The binder, an antibody Fv, covers a patch of helices and adjoining loops on a DUF3168 domain-containing protein, where nonpolar side chains lie among polar and positively charged ones. All structures and outcomes here are computed, with nothing measured by experiment.

Target sequence: MTAEWEAFKARLGGHLVTANKVFPIVRKDGTGTVRTNYIVAKSAPPDRLDDGRAAGYQVPDSDKRFTFDVRIITTAADGLDIWMRAVFTQVLGHRLVVPGRRCTPIELVQNVEEGDGYDRAADLYYRDLSFRFWSRRGETP

Starting binder: VH: QVQLQESGPGLVKPSQTLSLTCSFSGFSLSTEGVFVGWIRQPSGKGLEWLAYIDNEDDKIYNPSLKSRLTISKDTSKNQVSLKITSVTAADTAVYFCARVYVDYIDYWGQGTLVTVSS VL: DIQMTQSTSSLSASVGDRVTITCRASQRIYRHLAWYQQKPGKAVKLLIYYSSKLESGVPSRFSGSGSGTDYTLTISSLQQEDFATYFCQQYYNIPLTFGQGTKLEIK

Predicted starting complex, target first:
């Protein structure tokens, strides 16, 4: 896992609403999908960029772009906006503090209409969000 | 109209358990994004949050005090309770009940003084 | 944990004065800061959230500003009922932490 992911995960779970509720996969128990409010988000490597910056793994000080996907899961539809407010408070517009790196403000990847849905079988609502930022050599200002 | 009111013992002896109850009206703890919790203020000192509880019975404790704290709720009575075990003089404070809607505290109770003394 | 510091514990002022109370965070909190008013025997009252947004029912003489680590509460023309203790509080990260308070007293 990258230091950028660890910093992002720590931010994401730093709110009263989100504390202890960030999981890498959908929650299940012996009866199926757990019906509760929570977030699914997991580690991702730096983006594979068409300009050849995939070699950034081999160049430790290289610029890296990260995109982290976040799924908000709630038991009621009106919970989606409440949880999105908490997530935005923690990450949107913020610069992650990562030693040796200068991180840009976290941005929401535009395309929000594709992110909402309802899982009929689990009776759960969800909203998919993607967040993006650059990590460059230096220290966050 | 949102109101919160604390009740507590006033005086507690060292090593005993301090029990507090918050009774509230004008809202329900069953509402998404609502937390009710406890903050204390020792005389002439700053405010220290203790614990919060939400509609799903999820509990957030101040890590420095977690081993001594228990928060619970009774949604049908609109009550939230806090217990602090093994109290000492350092636990003497005014204890406030507070409501958070999502982010910040929007309503406080008037506070109740608890003194820990022999 | 994020420490909140109000360097002034007490201020003396007269009715009609313009008063500024400061609050400093130990790290950037991205304007996730609230201001509260505390009077003896009364429930604490929320004044300002998100650094500068006025809570419903709060008089417009109250205003807030700041970004990064430095935040201020301003009362533009002090009224008799404004003599109280004022606290800042950050809600950028748990645990939620408070400034020590600034007591505003009649001169």
């Amino acid at each position: 896992m990258t230091a950028e992911w660890e910093a992002f995960k720590a931010r994401l779970g730093g709110h009263l609403v989100t504390a202890n509720k960030v999981f890498p996969i959908v929650r299940k128990d012996g009866t199926g999908t757990v019906r509760t409010n929570y977030i699914v988000a997991k580690s991702a490597p730096p983006d594979r960029l068409d300009d050849g910056r995939a070699a950034g793994y081999q160049v430790p000080d290289s610029d890296k772009r990260f995109t982290f996907d976040v799924r908000i899961i709630t038991t009621a539809a009106d919970g989606l906006d409440i949880w999105m407010r908490a997530v935005f408070t923690q990450v949107l517009g913020h610069r992650l503090v990562v030693p040796g790196r200068r991180c840009t403000p976290i941005e929401l990847v535009q395309n929000v209409e594709e992110g909402d849905g309802y899982d009929r079988a689990a009776d759960l609502y969800y909203r998919d969000l993607s967040f993006r930022f650059w990590s460059r050599r230096g220290e966050t200002p | 109209q949102v109101q919160l009111q604390e009740s507590g013992p006033g005086l507690v002896k060292p090593s005993q358990t301090l029990s507090l109850t918050c009774s509230f009206s004008g809202f329900s703890l069953s509402t998404e994004g609502v937390f009710v919790g406890w903050i204390r203020q020792p005389s002439g000192k700053g405010l220290e949050w203790l614990a919060y509880i939400d509609n799903e019975d999820d509990k957030i404790y101040n890590p420095s005090l977690k081993s001594r704290l228990t928060i619970s709720k009774d949604t049908s009575k609109n009550q939230v309770s806090l217990k602090i075990t093994s109290v000492t003089a350092a636990d003497t404070a005014v204890y406030f009940c507070a409501r958070v809607y999502v982010d910040y505290i929007d309503y406080w109770g008037q506070g109740t003084l608890v003194t820990v003394s022999s | 944990d994020i420490q909140m510091t109000q360097s002034t514990s007490s201020l003396s002022a007269s009715v009609g004065d313009r008063v500024t109370i400061t609050c400093r965070a130990s790290q950037r909190i991205y304007r996730h800061l609230a201001w509260y008013q505390q009077k003896p025997g009364k429930a604490v009252k929320l004044l300002i959230y998100y650094s500068s947004k006025l809570e419903s029912g709060v008089p417009s003489r109250f205003s807030g500003s700041g970004s990064g680590t430095d935040y201020t509460l301003t009362i533009s023309s002090l009224q008799q009922e404004d003599f109280a203790t004022y606290f800042c509080q950050q809600y950028y990260n748990i645990p939620l932490t408070f400034g020590q308070g600034t007591k505003l007293e009649i001169k």

The prefixes H: and L: mark the binder's heavy and light chains, and unprefixed residues belong to the target. Numbering runs sequentially along each chain. The baseline is the best design so far.

## Candidate 1

What happens when H:D54I puts isoleucine in CDR-H2?

Result: The substitution is predicted to be deleterious. H:Asp54 forms a salt bridge with Lys21, whereas isoleucine finds no lasting partner, and nearby H:Glu56 loses contacts with Asn37. A new hydrogen bond from L:His32 to Thr89 apparently cannot compensate.

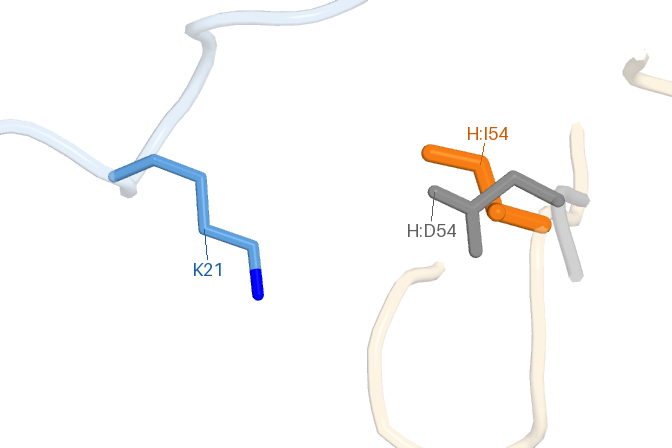
H:D54I beside Lys21, with the old side chain in gray, the new one in orange and the target residue in blue. Only one of the repeated predictions is pictured each time, with dashes for its possible hydrogen bonds; the text goes by what most predictions agree on, which may be fewer bonds.

## Candidate 2

How does H:V100L, a longer nonpolar side chain in CDR-H3, fare?

Result: It ranks lower than the baseline. Either residue rests against Leu16, but with leucine the hydrogen bonds from L:Tyr30 to the Arg95 backbone and from the L:Tyr92 backbone to Gln90 disappear. The extra bulk may shift how the light chain sits.

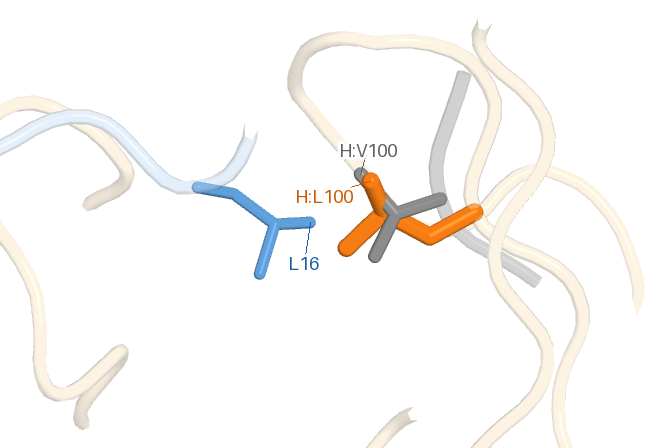
H:V100L with target Leu16.

## Candidate 3

What follows when H:G33L replaces a CDR-H1 glycine?

Result: Predicted affinity increases, and this candidate becomes the baseline. Glycine only grazes Ile82, while leucine lies against both Val17 and Ile82, probably burying more nonpolar surface.

Polar contacts rearrange too. H:Glu32 gains a hydrogen bond to Thr75, and H:Asp58 trades its Lys21 salt bridge for a hydrogen bond and packing with Asn20. H:Glu56 stops packing against Asn37, and L:Tyr30 loses its bond to Arg95.

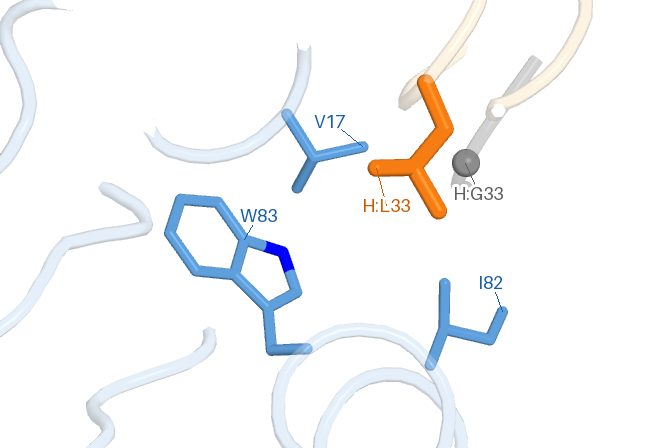
H:G33L with target Val17, Ile82 and Trp83.

## Candidate 4

What does trimming a carbon from CDR-L3 with L:I94V do?

Result: It is predicted to destabilize the complex. The backbone hydrogen bond with Gly14 survives, but the residue now leans on Leu16 instead of Gly14. H:Tyr52 loses its own contact with Leu16, and the H:Lys59 backbone lets go of Asn20, suggesting that this side chain helps seat the heavy chain too.

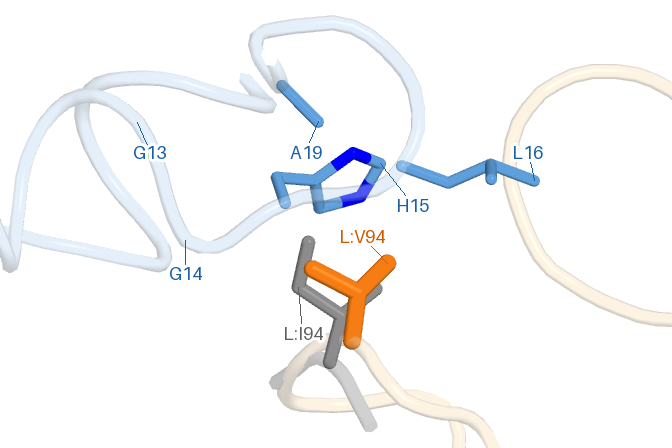
L:I94V with target Gly13, Gly14, His15, Leu16 and Ala19.

## Candidate 5

How does H:V100L behave now that H:Leu33 is present?

Result: The candidate ranks far lower. Valine touches Leu16 in the baseline, but the leucine variant yields no reliable model of the complex, so its contacts cannot explain the drop. Its showing on both backgrounds suggests that room here is limited.

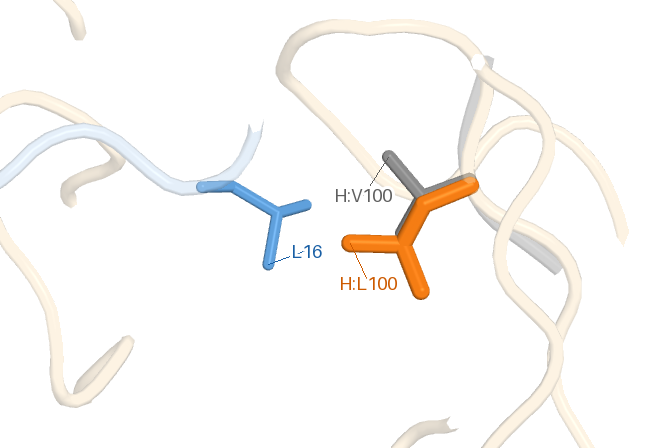
H:V100L with target Leu16.

## Candidate 6

What comes of H:F35L, which exchanges an aromatic ring in CDR-H1 for a branched chain?

Result: Predicted affinity decreases sharply. H:Phe35 sits against Leu16, and with leucine the binder cannot be placed on the target with confidence. Nonpolar character alone seems insufficient, though there are no trustworthy new contacts to show why.

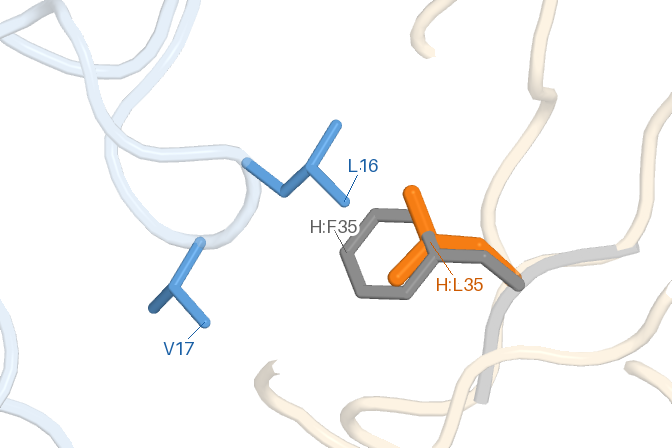
H:F35L with target Leu16 and Val17.

## Candidate 7

What is the effect of H:D103H in CDR-H3?

Result: It is predicted to be strongly deleterious. The aspartate hydrogen-bonds to His15, while the histidine variant's binding mode is too uncertain to read. A small, negatively charged acceptor may suit His15 better than a bulkier, mostly neutral ring.

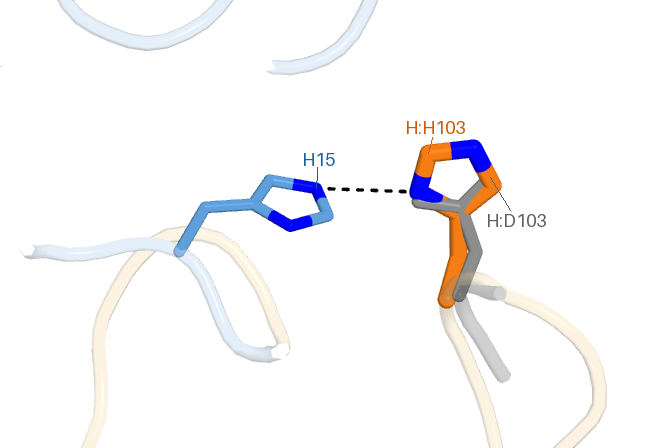
H:D103H with target His15.

## Candidate 8

What if H:F35Y keeps the CDR-H1 ring and adds a hydroxyl?

Result: This candidate ranks much lower than the baseline. Tyrosine retains the Leu16 contact and adds a hydrogen bond to that residue's backbone. However, bonds vanish between H:Glu56 and Asn37, H:Asp103 and His15, and the L:Tyr92 backbone and Gln90. Accommodating the hydroxyl may disturb the wider interface, so a new bond need not be a net gain.

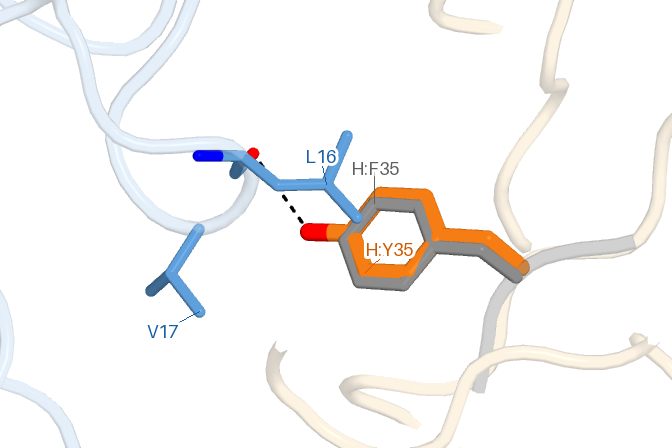
H:F35Y with target Leu16 and Val17.

## Candidate 9

How does the complex respond to L:I94A, which leaves a methyl side chain in CDR-L3?

Result: The substitution is predicted to destabilize it greatly. As with valine, the backbone bond to Gly14 persists while packing moves from Gly14 to Leu16, and H:Tyr52 loses Leu16. Hydrogen bonds from H:Glu56 to Asn37 and H:Asp58 to Asn20 also go. The penalty grows as the side chain shrinks, implying that isoleucine's volume matters.

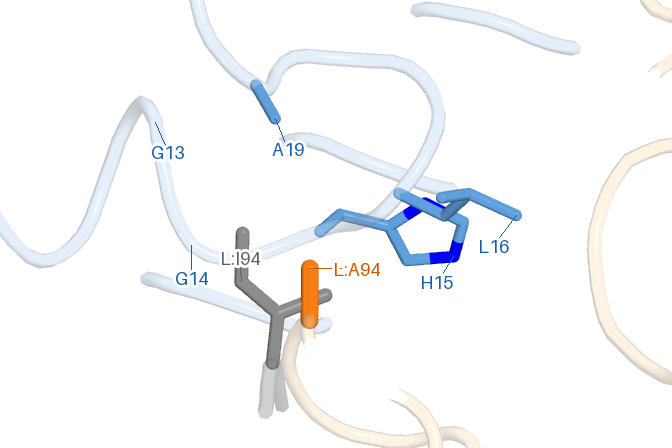
L:I94A with target Gly13, Gly14, His15, Leu16 and Ala19.

## Candidate 10

What does L:Y92R, a positive charge in CDR-L3, bring?

Result: Predicted affinity decreases steeply. Tyrosine hydrogen-bonds to Arg11, lies against Arg11 and Thr89, and bonds through its backbone to Gln90. Arginine still touches Thr89 and bonds to the backbones of Thr89 and Gln90, but it replaces the Arg11 contacts with a nearby like charge. That exchange probably contributes, as may the loss of the H:Glu56 bond to Asn37.

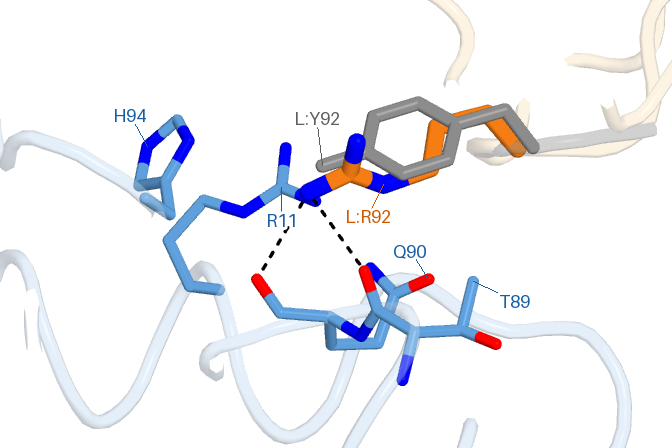
L:Y92R with target Arg11, Thr89, Gln90 and His94.

## Candidate 11

Does reversing a CDR-H2 charge with H:K59E matter?

Result: It is predicted to be beneficial and joins H:G33L in the baseline. Both residues bond to Asn20 through their backbone, and the only gain is renewed packing of H:Glu56 against Asn37. These contacts explain little, although a more negative loop may suit the region around Lys21.

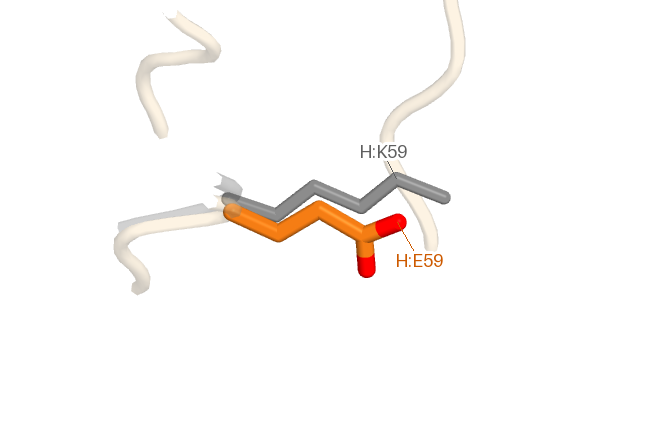
H:K59E, with no target residue near enough to be drawn.

## Candidate 12

How does a small polar residue fare in CDR-H1 with H:F35T?

Result: It ranks far lower. In this baseline phenylalanine reaches Leu16 and Val17, whereas threonine holds no consistent target contact. H:Leu33 also loses Val17, H:Tyr52 loses Leu16, and H:Asp58 loses its bond to Asn20. The ring appears to support the surrounding nonpolar cluster.

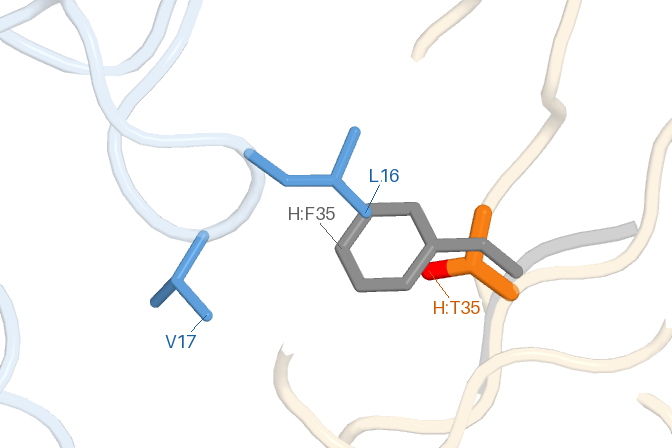
H:F35T with target Leu16 and Val17.

## Candidate 13

What about H:F35M, a flexible nonpolar chain at the same position?

Result: A large decrease in affinity is predicted. Methionine keeps Leu16, but neither it nor H:Leu33 reaches Val17. H:Asp103 gains packing against His15, while the L:Tyr92 backbone bond to Gln90 and the L:Asn93 bond to Arg11 disappear. Taken with leucine, tyrosine and threonine, this points to a need for a flat ring without a polar tip.

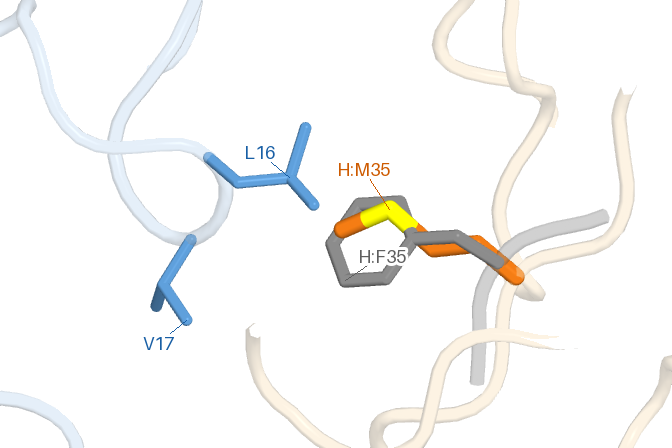
H:F35M with target Leu16 and Val17.

## Candidate 14

What happens when L:N93R places arginine in CDR-L3?

Result: The substitution is predicted to stabilize the complex and is kept. Asparagine hydrogen-bonds to Arg11. Arginine instead lies along Arg11 and Gly14 and bonds to Gln90 and the Ala10 backbone. These contacts seem to outweigh the like charge of Arg11, and unlike L:Y92R, this change leaves the tyrosine's bond to Arg11 intact.

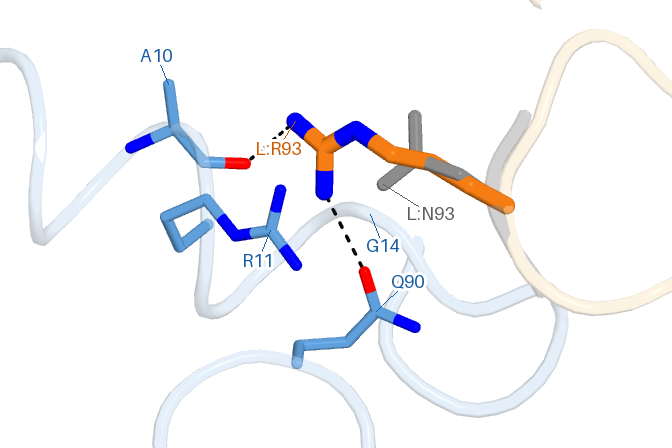
L:N93R with target Ala10, Arg11, Gly14 and Gln90.

## The resulting design

The best design carries H:G33L/H:K59E/L:N93R. It ranks far higher than the start, and its interface is predicted with confidence.

Final binder: VH: QVQLQESGPGLVKPSQTLSLTCSFSGFSLSTELVFVGWIRQPSGKGLEWLAYIDNEDDEIYNPSLKSRLTISKDTSKNQVSLKITSVTAADTAVYFCARVYVDYIDYWGQGTLVTVSS VL: DIQMTQSTSSLSASVGDRVTITCRASQRIYRHLAWYQQKPGKAVKLLIYYSSKLESGVPSRFSGSGSGTDYTLTISSLQQEDFATYFCQQYYRIPLTFGQGTKLEIK

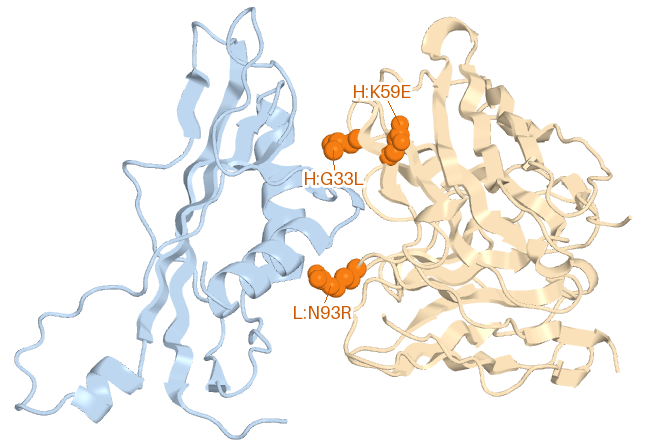
The whole final complex, with the target in pale blue, the binder in pale orange and the side chains of H:G33L/H:K59E/L:N93R as orange spheres.

## What does this target want from a binder?

The predictions favor closely fitted nonpolar cover for Leu16, Val17, Ile82 and Trp83: leucine at H:33, phenylalanine at H:35 and compact valine at H:100, supported by H:Tyr52, H:Ile60 and H:Val102. Against Gly14, they prefer isoleucine at L:94 to smaller residues.

Around this core, they favor an acidic CDR-H2, with H:Asp54 and H:Glu56 pairing with Lys21 and glutamate at H:59, along with aspartate at H:103 for His15. Near Arg11 and Gln90, the preferred pair is tyrosine at L:92 and arginine at L:93.

They argue against replacing the H:Phe35 ring or adding a hydroxyl to it, enlarging H:Val100, shrinking L:Ile94, giving up the acids at H:54 and H:103, and putting arginine at L:92.